The target is a recombinase family protein from Actinokineospora, with this sequence: MATPVVYGYIRTATEDPAGVLEYRAAIEVLCAREGWELGAVFQDVGSPLDAEGRPGFRGLLDAAAMPRTTAVVLVDSTHLSPRPAMQAELAARICRTGAAVTVVHGAVPEPDHRHETHGGPGVQ

The starting design is a 74-residue helical minibinder: MNLRELLKKTKEKTEEVVKKYIANGGEDKKKALEELERLSSIVKAVATIKDPELKELAKKLIPFMKEAFEIVKK

The two are predicted to dock like this:
């Protein structure tokens, strides 16, 4: 049976092995409930709050671009960033791979749409 | 197999990063390390999955990645 293949992503500001296990379990529970095949979970653990080089996130993007990848799963949007502008930018990077972004808790992060086509009333 | 192909591409890209680093006389060290960190993150992610065959395949790449890092760190 063909099922969606999804990847998880976890980012923490500090080393917290018990917390990472808890986040991984939450992602696994969601995927099991939805019937999604969880391929792997990528991590950037113990990174400084402002770390711009996220090797886990960059590896995630490679996986998300593979055929049959449908989504990236986060525990919540703060795993992309606690800063809204960066959160939106990273969500957009995931979406550009063709994968959707979903969360275990809370609101789905909104990608930065600065270049979106406007279908507004009467303009353009 | 998404993950098997991903690991194959990861190994091939790692070889390419090291080869290019050596060919350019060790100049773009920072860029080479950044690429190896990304590629290593893929190996680490697959090494933690439940599928024992894919997990073992990923674990076999760990010393390969370590050797690549050592070449670039010199």
């Amino acid at each position: 049976m063909a099922t969606p293949v999804v990847y998880g992503y976890i980012r923490t500001a500090t080393e917290d092995p018990a917390g990472v296990l808890e986040y991984r379990a939450a992602i696994e529970v969601l995927c099991a409930r939805e019937g999604w095949e969880l391929g792997a979970v990528f991590q950037d653990v113990g990174s400084p709050l402002d770390a711009e080089g996220r090797p886990g996130f960059r590896g995630l993007l490679d996986a998300a671009a593979m055929p049959r990848t449908t989504a990236v799963v986060l525990v919540d949007s703060t795993h992309l960033s606690p800063r809204p502008a960066m959160q939106a930018e990273l969500a957009a990077r995931i979406c550009r791979t063709g994968a959707a972004v979903t969360v275990v808790h809370g609101a789905v992060p909104e990608p930065d749409h600065r270049h979106e086509t406007h279908g507004g009333p009467g303009v353009q | 197999m998404n993950l098997r192909e991903l690991l194959k591409k990861t190994k091939e890209k790692t070889e390419e990063v090291v080869k290019k680093y050596i060919a350019n006389g060790g100049e773009d060290k920072k860029k080479a390390l950044e690429e190896l960190e990304r590629l290593s993150s893929i190996v680490k992610a697959v090494a933690t999955i439940k599928d024992p065959e894919l997990k073992e395949l990923a674990k076999k790449l760990i010393p390969f990645m370590k050797e690549a890092f050592e070449i670039v760190k010199k």

The site on the target combines helical residues (R24, P55, G56, R58, G59, D62, A63), strand residues (Y7, V41, F42) and loop residues (V5, G39, A40, E52, M66). Binder helix 1 lays L3 against target Y7 and G39, and L6 against target D62, A63 and M66. On binder helix 2, R38 forms a salt bridge with target D62, S41 hydrogen-bonds to the backbone of target P55, and I42 and A45 cover target F42.

All structures and outcomes here are computed predictions, not laboratory measurements. Mutations are always in the binder, and each variant is compared with the parent sequence, the best design up to that point.

The first variant is N2L/A45V, and the bottom line is much poorer predicted binding. Binder N2 hydrogen-bonds to the backbone of target P67, whereas leucine lies against target V5, Y7 and M66. Binder residue 45 still meets target F42, but binder I42 loses that ring, and contacts with target G39 and P55 also lapse. The branched valine may crowd the interface, though neither mutation is tested alone.

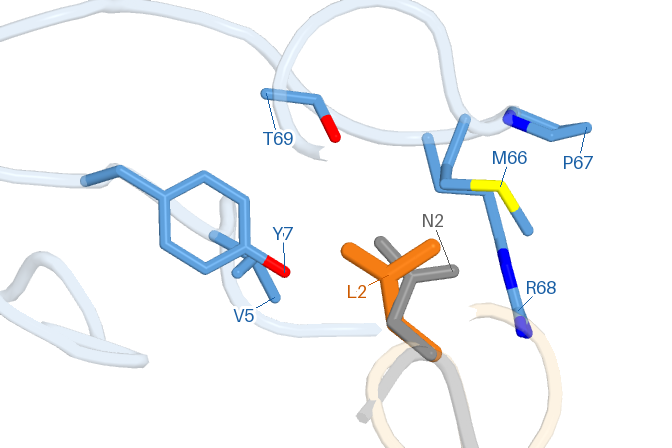
N2L, with the old side chain in gray, the new one in orange, and target residues including V5, Y7, M66 and P67 in blue. The close-ups each come from a single predicted structure, whose polar contacts are dashed; only those that persist from model to model count as bonds in the text.

Per the model, E5D probably boosts affinity for the target. Glutamate rests on target M66, while the shorter aspartate makes no lasting contact. Binder M1 now lies on M66 instead, and binder N2 loses its hydrogen bond to target P67. A methionine may be the better partner for this nonpolar side chain. The variant becomes the parent sequence.

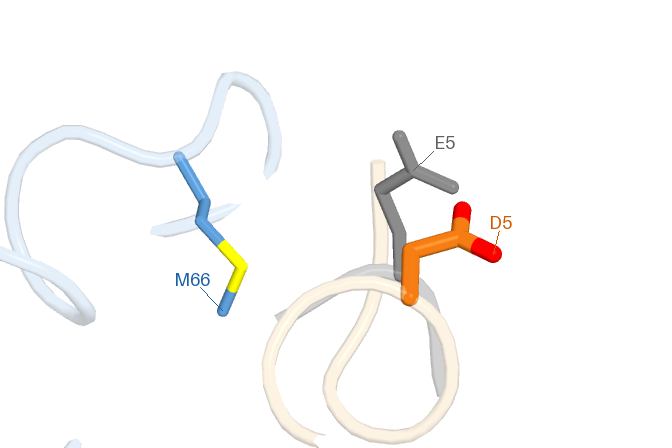
E5D beside target M66.

N2V/S41L is predicted to impair recognition of the target severely. In the parent sequence, N2 only grazes target M66, but S41 both touches target P55 and hydrogen-bonds to its backbone. The variant cannot be placed reliably, so its contacts are unknown. Leucine lacks serine's hydroxyl and needs more room, a plausible cause, although N2V may contribute.

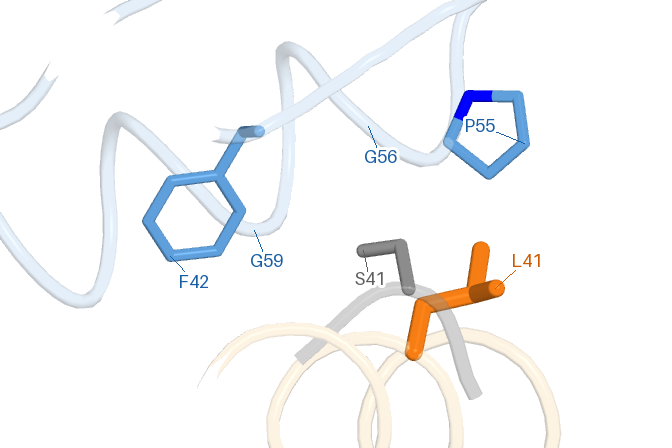
S41L with target F42, P55, G56 and G59.

For E37R, the bottom line is essentially unchanged predicted binding. Arginine keeps the glutamate's contact with target P55 but gives up a salt bridge to target R58. That pairing seems to be worth little, as is common when water competes for surface charges. The parent sequence retains E37.

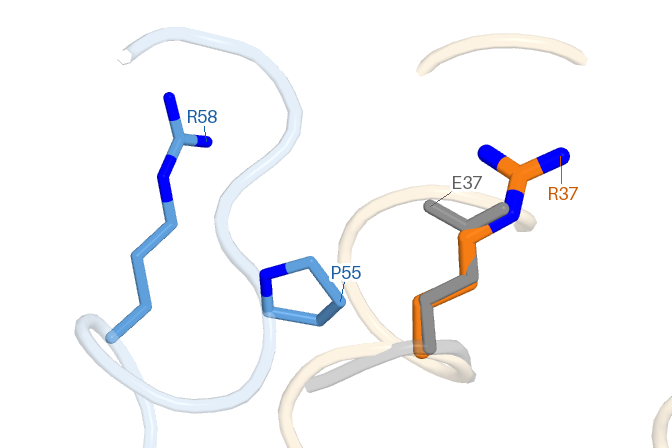
E37R with target P55 and R58.

Per the model, L3I/R38M probably lowers affinity sharply. Binder L3 ordinarily sits on target Y7, while R38 lies along target R58 and pairs with target D62. No trustworthy arrangement emerges for the variant. Loss of the charge pair is one candidate cause, and the altered branching at position 3 is another.

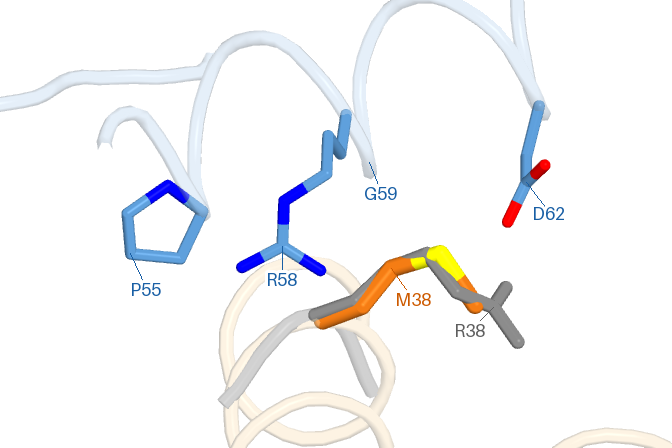
R38M, superimposed on the parent sequence's pose, with target P55, R58, G59 and D62.

With R38W/A45R, modelled recognition of the target is greatly impaired, and the binding geometry is again uncertain. Tryptophan cannot reproduce the salt bridge to target D62, and arginine puts a long, charged side chain where a methyl group meets target F42. Either change could be responsible.

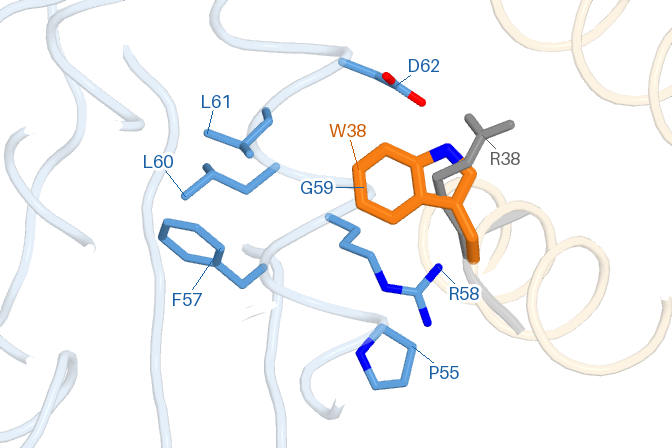
R38W, overlaid on the parent sequence's pose, with target residues including P55, R58, G59 and D62.

The net result of M1S/N2P is improved predicted binding. Serine gives up the methionine's contact with target M66, while proline settles against target V5 in place of a barely engaged asparagine. Elsewhere, binder K13 gains a salt bridge to target D62, and binder E34 approaches the like-charged target E52. Proline suits the start of a helix and offers a nonpolar ring, which may explain the gain, but the credit belongs to the pair. Both mutations join E5D in the parent sequence.

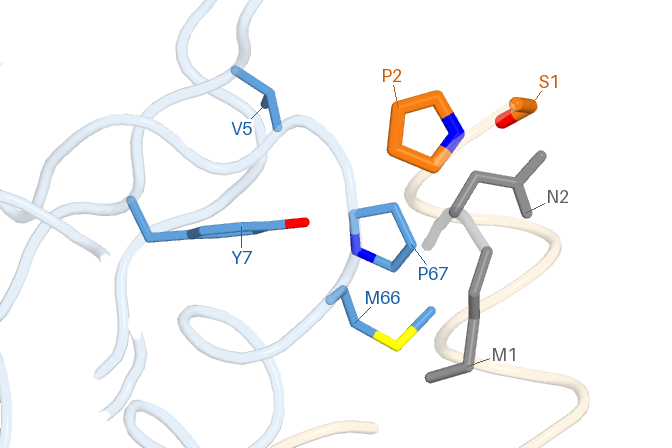
M1S/N2P with target V5, Y7, M66 and P67.

Per the model, K60G/K74N probably does not alter affinity. Binder position 60 lies in helix 3 and position 74 ends the chain, and neither holds a contact with the target before or after mutation. The pair is not carried forward.

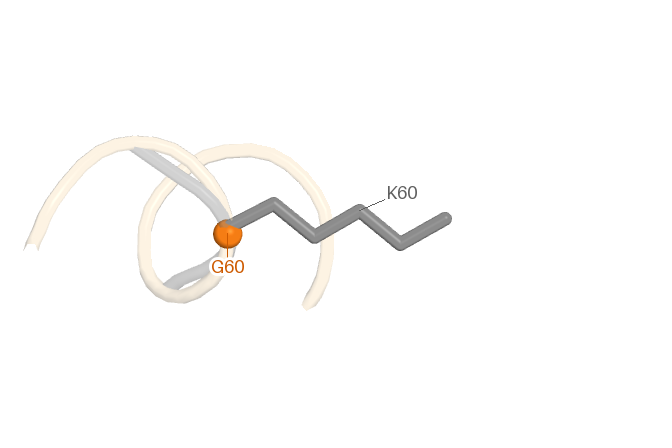
K60G, with no target residue near enough to draw.

T48E is expected to leave recognition of the target about as it is. A hydrogen bond from binder helix 2 to target R24 becomes a salt bridge. The added attraction may be offset by the cost of desolvating and ordering a longer, charged side chain. Threonine stays.

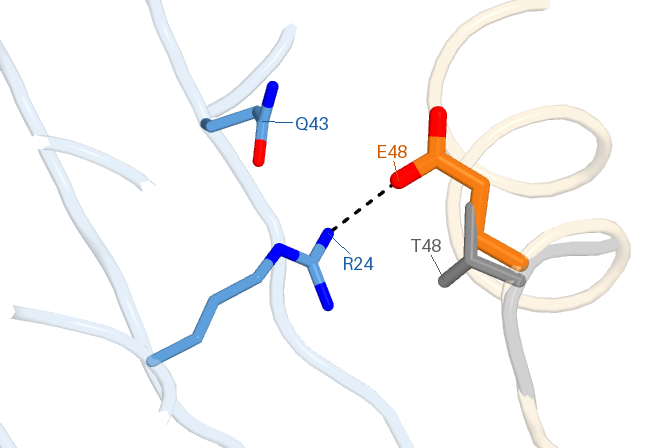
T48E with target R24 and Q43.

The bottom line on E34A/E37R is that predicted binding is unaffected. Alanine removes the charge near target E52 but only brushes target R58, to which binder E34 makes a backbone hydrogen bond. Arginine at position 37 trades the salt bridge with R58 for contact with target P55. Small gains and losses may cancel, and neither mutation is kept.

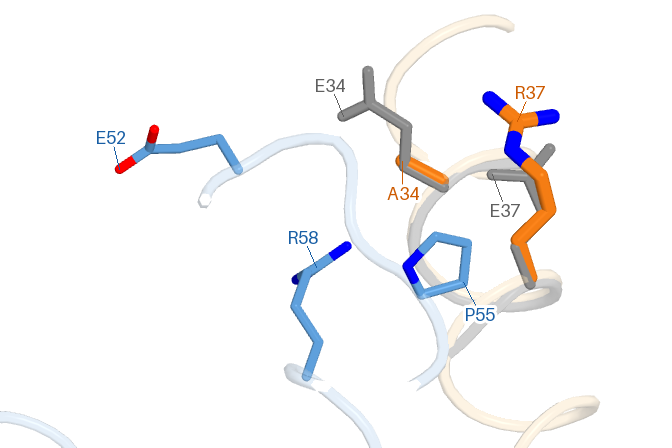
E34A/E37R with target E52, P55 and R58.

According to the model, L3K probably causes a large drop in affinity. Leucine covers target Y7 and G39. Lysine still reaches G39 and forms a salt bridge with the target's own E37, but it leaves the tyrosine. Nonpolar contact with that ring appears to matter much more than the new charge pair.

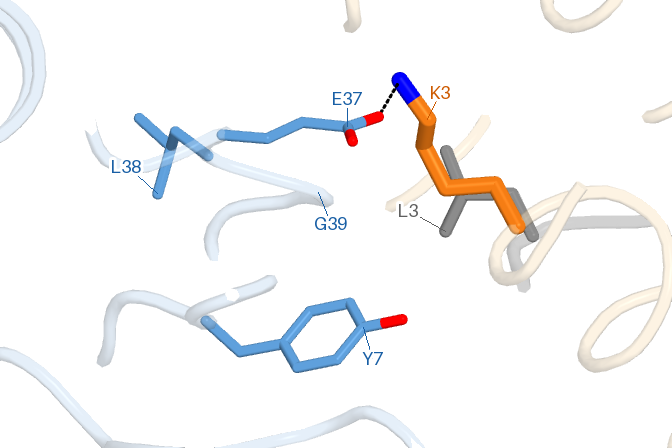
L3K with target Y7, E37, L38 and G39.

E34A alone is predicted to leave recognition intact. The hydrogen bond to target R58 survives, since it comes from the binder's backbone. Removing the negative charge near target E52 brings no evident benefit, suggesting that the repulsion is weak. The parent sequence keeps E34.

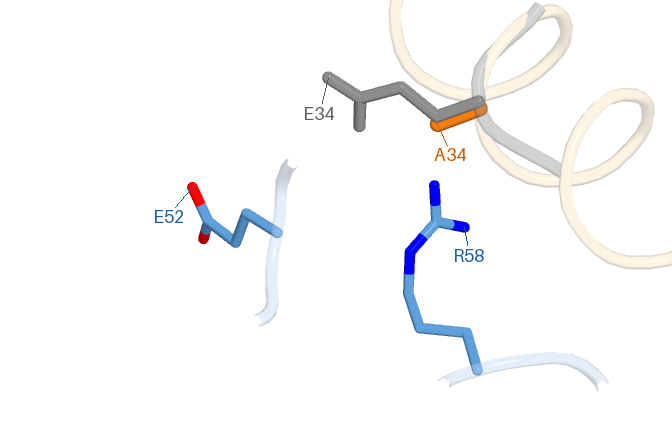
E34A with target E52 and R58.

For K44D, the upshot is no real change in predicted binding. Although position 44 belongs to binder helix 2, neither lysine nor aspartate engages the target steadily, which probably explains why a charge reversal is tolerated. It is not adopted.

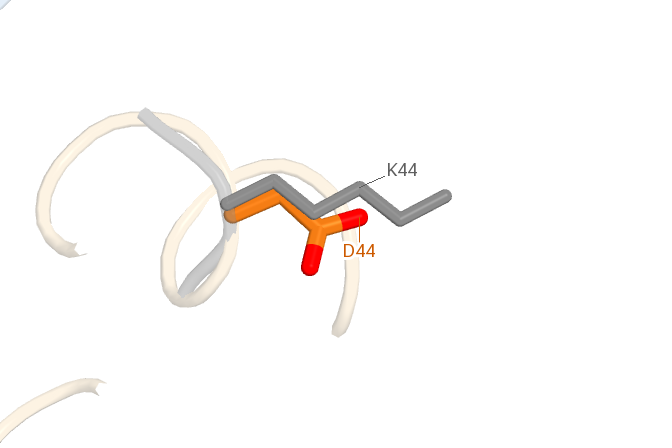
K44D, with no target residue close enough to show.

Per the model, R38M by itself probably lowers affinity steeply. Methionine fits against target R58, G59 and D62 and removes a positive charge beside R58, yet it cannot form the salt bridge to D62. Binder P2 also loses target V5, and binder E37 its bridge to target R58. The charge pair with D62 thus appears to anchor the interface, consistent with both earlier variants that replace R38.

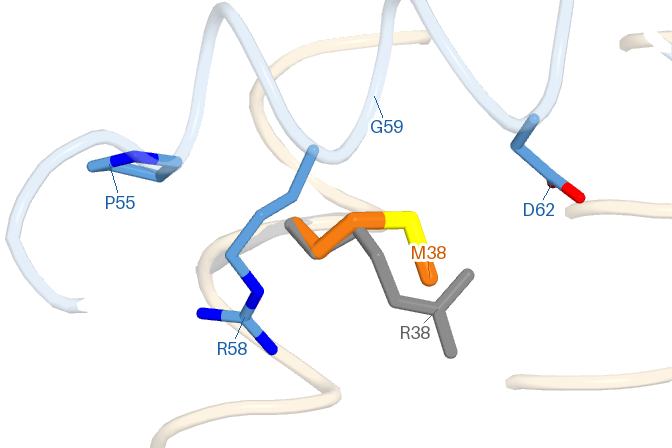
R38M with target P55, R58, G59 and D62.

I49V probably preserves recognition of the target, in the model's estimate. This residue, in the loop after binder helix 2, touches target A40 as either isoleucine or valine, so the extra carbon seems dispensable. The parent sequence is unchanged.

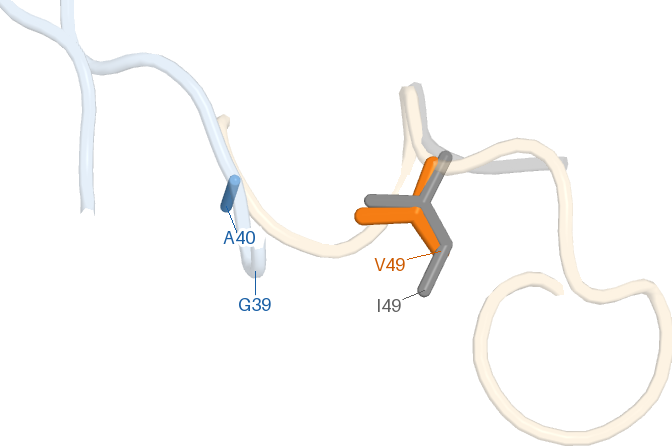
I49V with target G39 and A40.

The bottom line on E37R/I42V is similar predicted binding. Arginine again forfeits the bridge to target R58 and only skims target P55. Valine keeps the isoleucine's contacts with target F42 and G59 but no longer reaches target D62, suggesting that a slightly smaller nonpolar residue suffices. Neither mutation is retained.

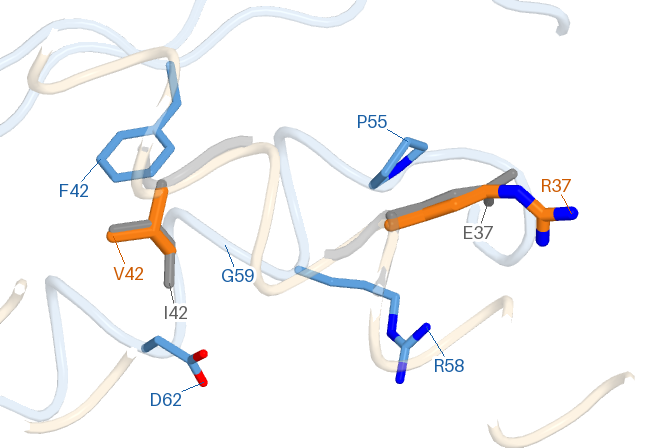
E37R/I42V with target F42, P55, R58, G59 and D62.

Per the model, E37D/T48S probably leaves affinity where it is. The smaller side chains lose the salt bridge to target R58 and the hydrogen bond to target R24, respectively, keeping only glancing contacts. Both interactions appear secondary, and the parent sequence stands.

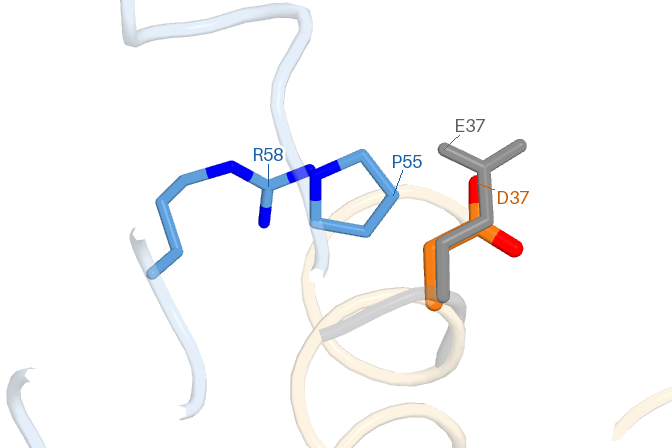
E37D with target P55 and R58.

The best design overall carries M1S/N2P/E5D and is predicted to bind better than the starting design, with a confidently modelled interface. Its sequence is: SPLRDLLKKTKEKTEEVVKKYIANGGEDKKKALEELERLSSIVKAVATIKDPELKELAKKLIPFMKEAFEIVKK

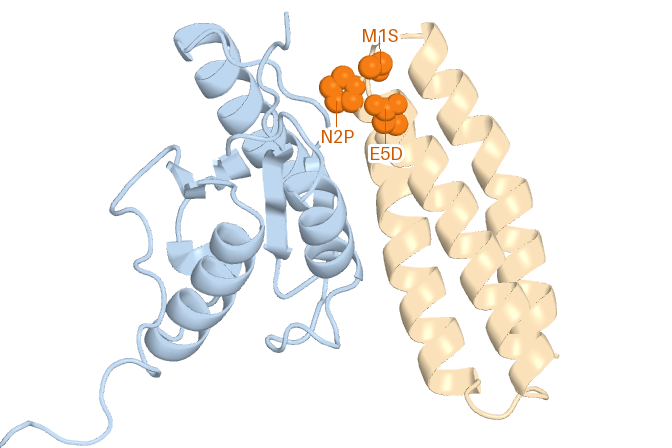
The final complex, with the target in pale blue, the binder in pale orange, and the side chains of M1S/N2P/E5D as orange spheres.

Against this target, the predictions favor nonpolar contacts from two helices, secured by a charge pair. The clearest requirements are arginine at binder position 38, facing target D62, and leucine at position 3, lying on target Y7. On helix 1, the favored design also has serine and proline at the start, aspartate at position 5, L6 against target Y7, A63 and M66, and K13 as a further partner for target D62. On helix 2, it keeps a small hydrogen-bond donor at position 41 for target P55, with isoleucine (or valine) at 42 and alanine at 45 over target F42. Binder positions 34, 37, 44, 48 and 49 tolerate the substitutions tried, without predicted gain. The predictions argue against removing the charge at 38 or introducing one at 3 and, less firmly because the evidence comes from paired mutations, against enlarging the side chains at 41 and 45.